The binder, a nanobody, covers a patch of a cupin type-2 domain-containing protein formed by strands and loops near the two ends of the target chain. This surface mixes histidines and charged residues with hydrophobic side chains.

Target sequence: MPVVRSSEGVTHEIHGARFVSYASPRVGSRELCAWRGEIPAGTKAPAHTVDREEVFHLLTGELLITLDGRTERVTAGDTVIIGSGATLAVENPTDRTATSWVTTSVGLTAELADGTRITPPWAN

Starting nanobody: QVQLVESGGGLVQPGGRLRLSCAASGFTSDIIIMQWYRQSPGTERELVAAIWIEEGYTDYGDSVKGRFTISRDNAKTTVYLEMNSLKPEDTATYYCSATIFRGTYWGRGTQVTVSS

The predicted pose of the binder on its target:
Amino acid sequence: MPVVRSSEGVTHEIHGARFVSYASPRVGSRELCAWRGEIPAGTKAPAHTVDREEVFHLLTGELLITLDGRTERVTAGDTVIIGSGATLAVENPTDRTATSWVTTSVGLTAELADGTRITPPWAN
Amino acid sequence: QVQLVESGGGLVQPGGRLRLSCAASGFTSDIIIMQWYRQSPGTERELVAAIWIEEGYTDYGDSVKGRFTISRDNAKTTVYLEMNSLKPEDTATYYCSATIFRGTYWGRGTQVTVSS
Repeated sequence: MPVVRSSEGVTHEIHGARFVSYASPRVGSRELCAWRGEIPAGTKAPAHTVDREEVFHLLTGELLITLDGRTERVTAGDTVIIGSGATLAVENPTDRTATSWVTTSVGLTAELADGTRITPPWAN
Repeated sequence: QVQLVESGGGLVQPGGRLRLSCAASGFTSDIIIMQWYRQSPGTERELVAAIWIEEGYTDYGDSVKGRFTISRDNAKTTVYLEMNSLKPEDTATYYCSATIFRGTYWGRGTQVTVSS
């Protein structure tokens, strides 16, 4: 039975944010991956471009999310659909941590500001 | 065993310079990113600088941008933090982290004190 227990999540901490991976190829998923994101107070993550569609659901807190140059305030219960090829930047201007659940397809890569392409460890 | 060893901390005057080092050893898979964080008593850890080890891409916290520089050695097992124009606000314990696919590992920290 392919149940990933809450204690089995793999934590990656990058740029002040925590990404707790629960589903990825390393634990046997084949098409989708999923993680819990924890974005601390005051975080201003750099812009990056994703090559897979992401579904980003905010569980707690609030964020400013910029997609392709347009900024929206996102509050708990909101869902953001980040299209393949979109440029994404996330800021937590509040004094509390925001938490999210994110899913995307296996094979996600991100392009950083100078064109460098990386493979996020929480999606593999 | 996996180790991250920070060094180079100390006491310095405002406007001064320091160079921190973080040496990684014992890792059995490639290090994806190495980072410097800092923490003052009663505060949360904050990002200072990050470097994607293979790609060489760097990023910085807003409070240190333009004053601090992260770099790596040719063997990609040691990262450095060049700290210029130091201010009393930079006083903190500085922690190195390294992320591999299995997760993030942390060093024990080195103290930087900028005298006021």

Numbering runs sequentially along each chain, and residues belong to the binder unless marked as the target's. Initially, the CDRs and framework surround target residues 11–16, while CDR2 also reaches target residues 112–118. All structures and outcomes here are computed predictions, without experimental testing.

## Mutant 1: G56K/R102E

G56 in CDR2 has no stable target contact, and R102 in CDR3 only grazes target V10 and H12. G56K/R102E is classified as strongly affinity-reducing in the prediction. No reliable binding arrangement emerges, so contacts cannot explain the loss. The starting design remains the current lead.

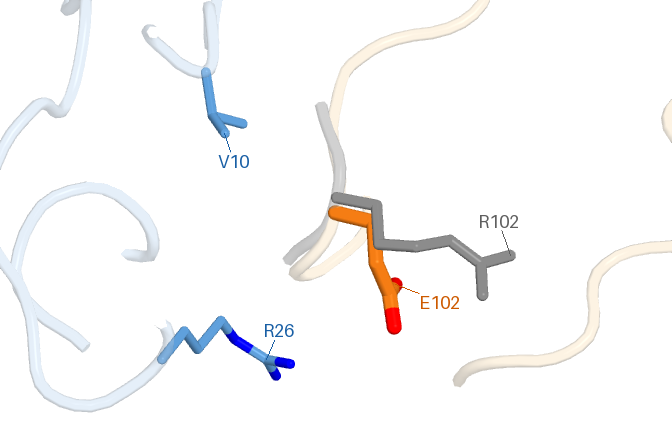
R102E overlaid on the earlier pose near target V10 and R26, with the old side chain gray, the new one orange and target residues blue. In every panel, a dashed line is a polar contact in that particular model; the discussion ignores those that don't recur across predictions.

## Mutant 2: T99D

T99D alters a CDR3 threonine lying against target H12 and I14. The result is a much tighter predicted binder, which becomes the current lead. Aspartate keeps both contacts and adds a hydrogen bond to target H12. Pairing a carboxylate with histidine probably outweighs the loss of some W52 packing and of F101's backbone bond to that histidine.

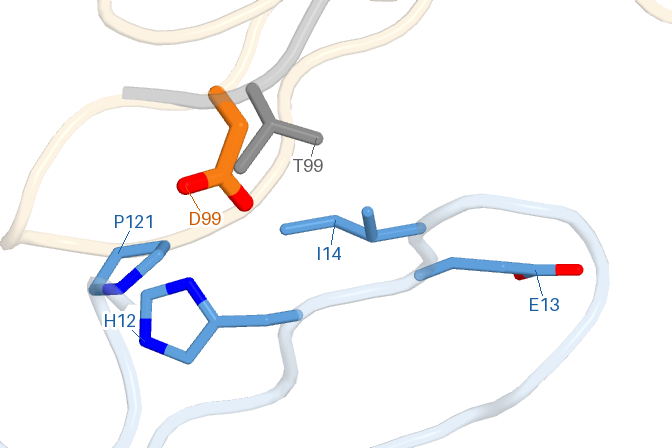
T99D with target H12, E13, I14 and P121.

## Mutant 3: Y57L

Y57 in CDR2 rests against target L112, D114 and T116. The Y57L variant looks like a worse binder than the current lead in the model. Leucine reaches only target L112, and E55 loses target I118. A shorter, nonpolar side chain seems ill suited to this partly polar patch.

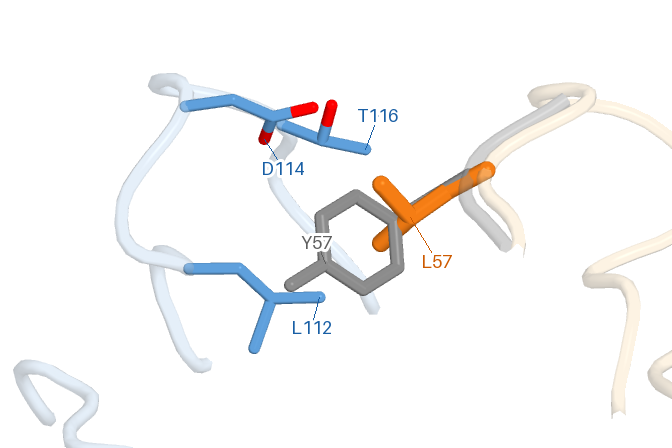
Y57L with target L112, D114 and T116.

## Mutant 4: F101K

F101K replaces a CDR3 ring touching target R26, P121 and N124. Predicted affinity is about the same, and the change is not kept. Lysine contacts only target R26, suggesting that the ring's other contacts contribute little.

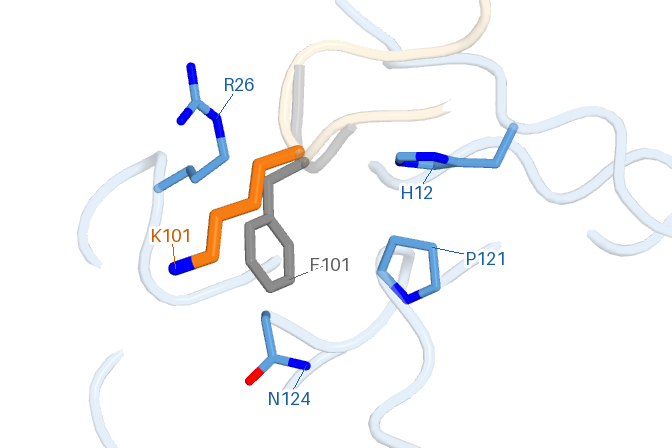
F101K with target H12, R26, P121 and N124.

## Mutant 5: D59G

D59 in CDR2 sits against target H15. Our model suggests that D59G severely hinders recognition of the target. The mutant cannot be placed with confidence. Glycine may deprive the histidine of a polar partner, or loosen the binder's backbone.

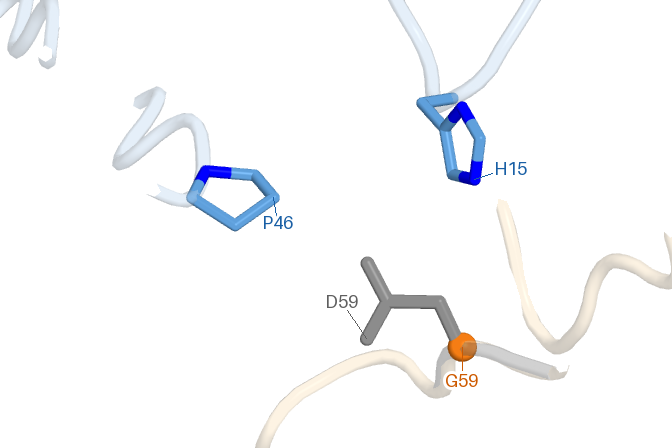
D59G overlaid on the earlier pose near target H15 and P46.

## Mutant 6: W52Y/E55F

In CDR2, W52 contacts target I118 and P121, while E55 contacts target T116 and I118. The predicted classification of W52Y/E55F is strongly affinity-reducing. No dependable complex emerges. A smaller ring at 52 or added bulk at 55 could be responsible.

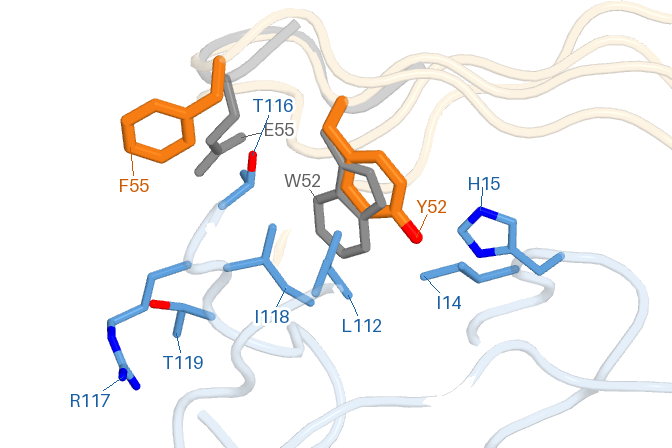
W52Y/E55F overlaid on the earlier pose near target I14, H15, T116 and I118.

## Mutant 7: D99S/F101T

D99S/F101T replaces both the aspartate bonded to target H12 and the ring touching target R26, P121 and N124. The resulting binder is predicted to be far looser than the current lead. S99 merely brushes target H12, E13 and I14, although T101's backbone bonds to that histidine and T104 now touches it. Since position 101 tolerates lysine, losing aspartate is the likelier cause, though it is not isolated.

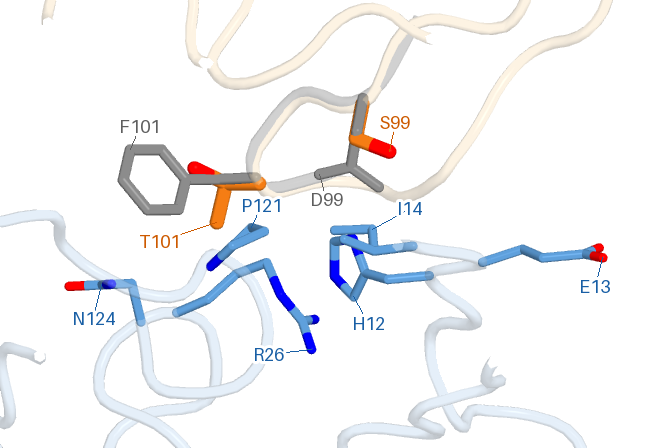
D99S/F101T with target H12, I14, R26 and P121.

## Mutant 8: F101H

F101H again replaces the phenylalanine beside target R26, P121 and N124. In the model, this variant looks neither better nor worse than the current lead, which stays. Histidine keeps only target R26, further suggesting that phenylalanine is dispensable.

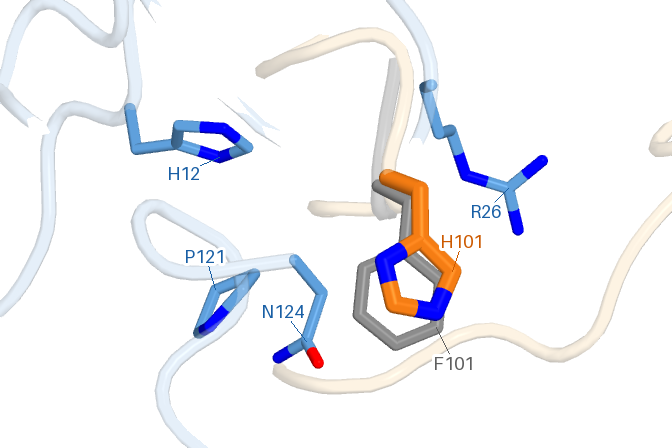
F101H with target H12, R26, P121 and N124.

## Mutant 9: D99Y

D99Y puts a large ring where aspartate meets target H12 and I14. Predicted affinity is greatly diminished. The nanobody docks differently, with Y99 against target L112 and I118, probably because tyrosine does not fit the original site.

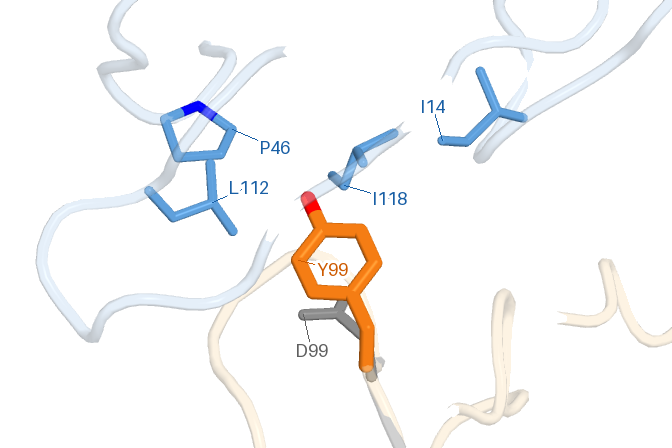
D99Y with target I14, P46, L112 and I118, the old binder overlaid on the new pose.

## Mutant 10: I32L/D59G

I32 in CDR1 touches target P121, and D59 touches target H15. Our model suggests that I32L/D59G greatly impairs recognition. The binder's placement is uncertain. D59G alone is enough for a large loss, so the effect of leucine remains unknown.

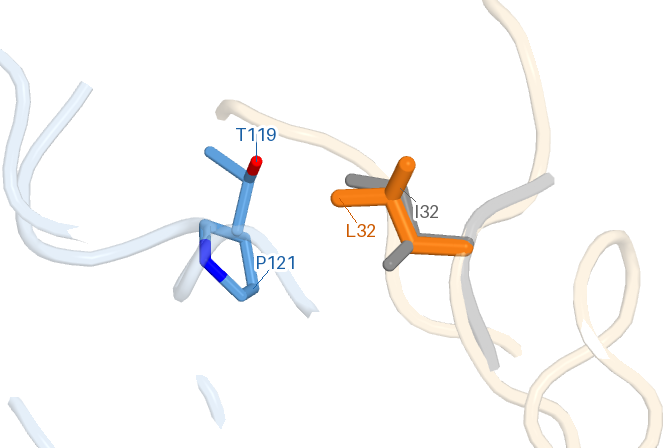
I32L overlaid on the earlier pose near target T119 and P121.

## Mutant 11: I33T/R102W

I33 in CDR1 lies against target I14, while R102 skims target V10. I33T/R102W falls in the strongly affinity-reducing class, as modelled. No trustworthy pose results. Threonine may weaken a hydrophobic pairing, or tryptophan may disturb CDR3.

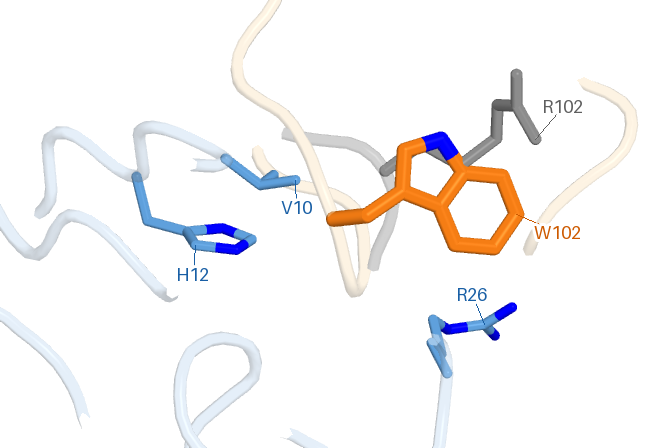
R102W overlaid on the earlier pose near target V10, H12 and R26.

## Mutant 12: A50T

A50T enlarges a CDR2 residue that scarcely reaches target H15. The result is a looser predicted binder than the current lead. Threonine now meets that histidine and I33 gains target P121, but Q35 loses target I14 and framework R45 loses its salt bridge to target E13. The extra bulk may shift the interface.

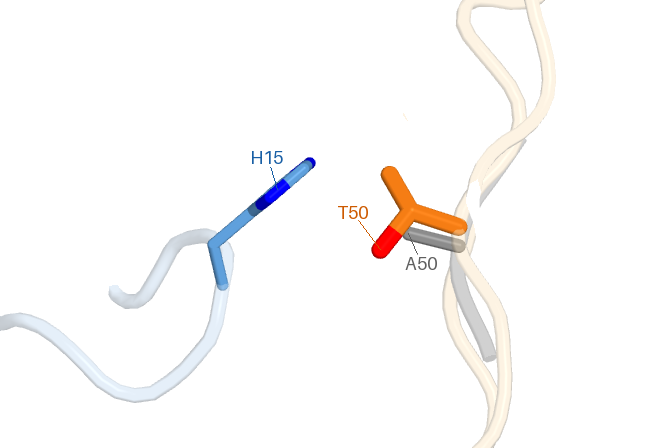
A50T with target H15.

## Mutant 13: I32E/D99N

I32 contacts target P121, while D99 bonds to target H12 and touches target I14. The I32E/D99N variant looks like a much worse binder in the prediction. Both new residues preserve those contacts, but the R45 salt bridge and F101's contact with target N124 disappear. Either removing the charge at 99 or placing one beside the nonpolar proline could explain the loss.

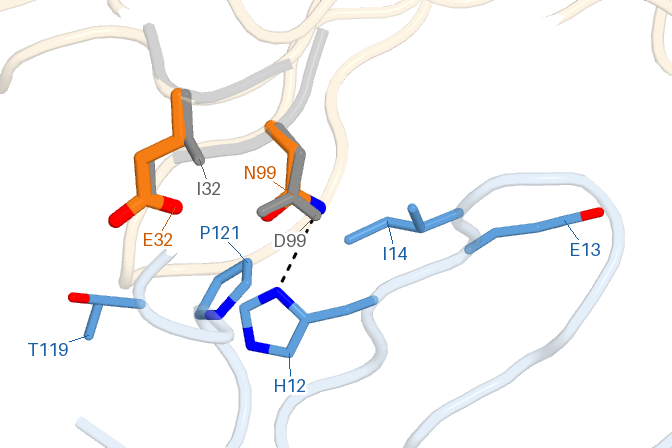
I32E/D99N with target H12, E13, I14 and P121.

## Mutant 14: Y57H/F101G

Y57H/F101G replaces the tyrosine on target L112, D114 and T116 and the phenylalanine on target R26, P121 and N124. Predicted affinity is improved, and this mutant becomes the current lead. H57 hydrogen-bonds to target D114 while keeping the other two contacts. G101's backbone bonds to target R26, and D99 gains target P121, although R102 now lies near the like-charged target R26. Either new hydrogen bond may contribute, and neither change can be credited alone.

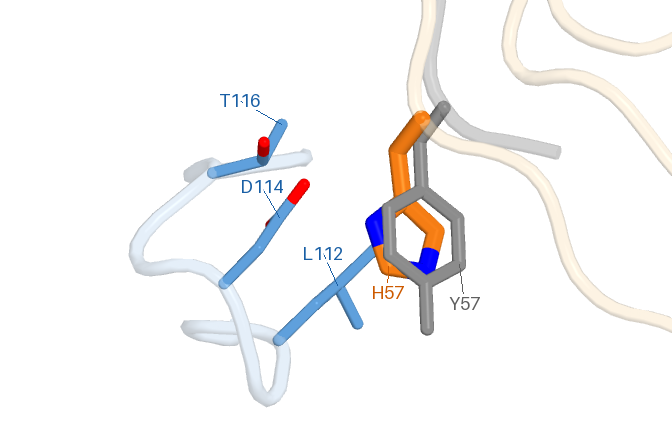
Y57H with target L112, D114 and T116.

## Mutant 15: W52L/E55S

W52 now touches target H15, I118 and P121, and E55 touches target T116 and I118. Our model suggests that W52L/E55S sharply hinders recognition. No convincing complex forms, perhaps because the smaller side chains cover too little of this surface.

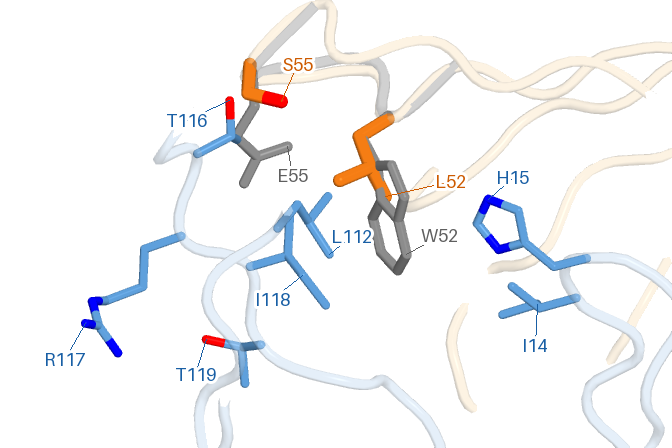
W52L/E55S overlaid on the earlier pose near target I14, H15, T116 and I118.

## Mutant 16: G103A

G103 in CDR3 lightly contacts target V10, T11 and H12. G103A is classified as affinity-reducing in the prediction. Alanine grazes only target V10. Neighboring T104 trades its backbone-to-backbone bond with target T11 for a side-chain bond and loses its hold on target E13. Glycine probably permits the shape that aligns CDR3 with this strand.

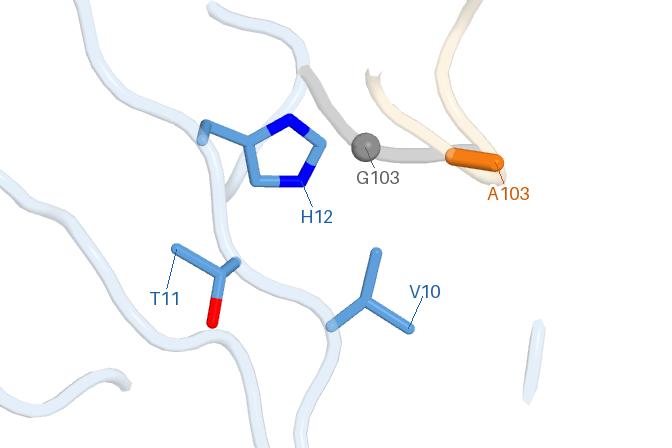
G103A with target V10, T11 and H12.

## What the predictions favor

The best design carries Y57H/T99D/F101G. It has a confidently modelled interface and is predicted to bind far better than the starting nanobody.

Final sequence: QVQLVESGGGLVQPGGRLRLSCAASGFTSDIIIMQWYRQSPGTERELVAAIWIEEGHTDYGDSVKGRFTISRDNAKTTVYLEMNSLKPEDTATYYCSADIGRGTYWGRGTQVTVSS

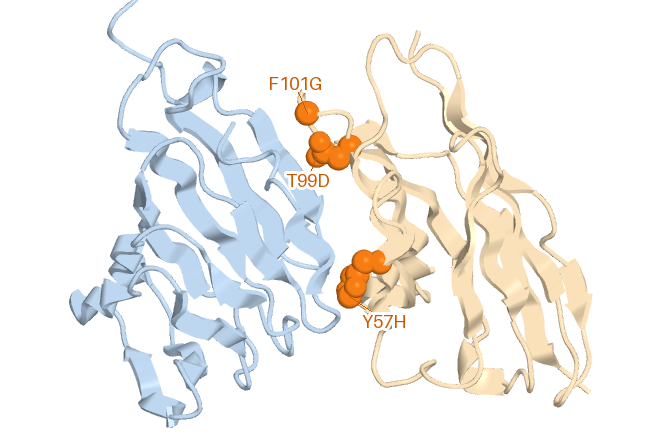
The final complex, with the target pale blue, the binder pale orange and side chains that differ from the start as orange spheres.

The predictions favor acidic partners for two target histidines: D99 for H12, the clearest single gain, and D59 for H15. Around them, Q35, Y37 and T104 hydrogen-bond to the target backbone, I33 covers target I14, and R45 pairs with target E13. On the adjacent patch, position 57 appears to need a ring with a polar group that reaches target D114. W52 and E55 are best retained over target I118, though they are only tested together. Position 101 needs no large hydrophobic side chain.

The predictions disfavor added bulk at A50 and G103, leucine at 57, glycine at 59 and tyrosine at 99. A new contact is best avoided when it costs existing polar interactions with the target's N-terminal strand.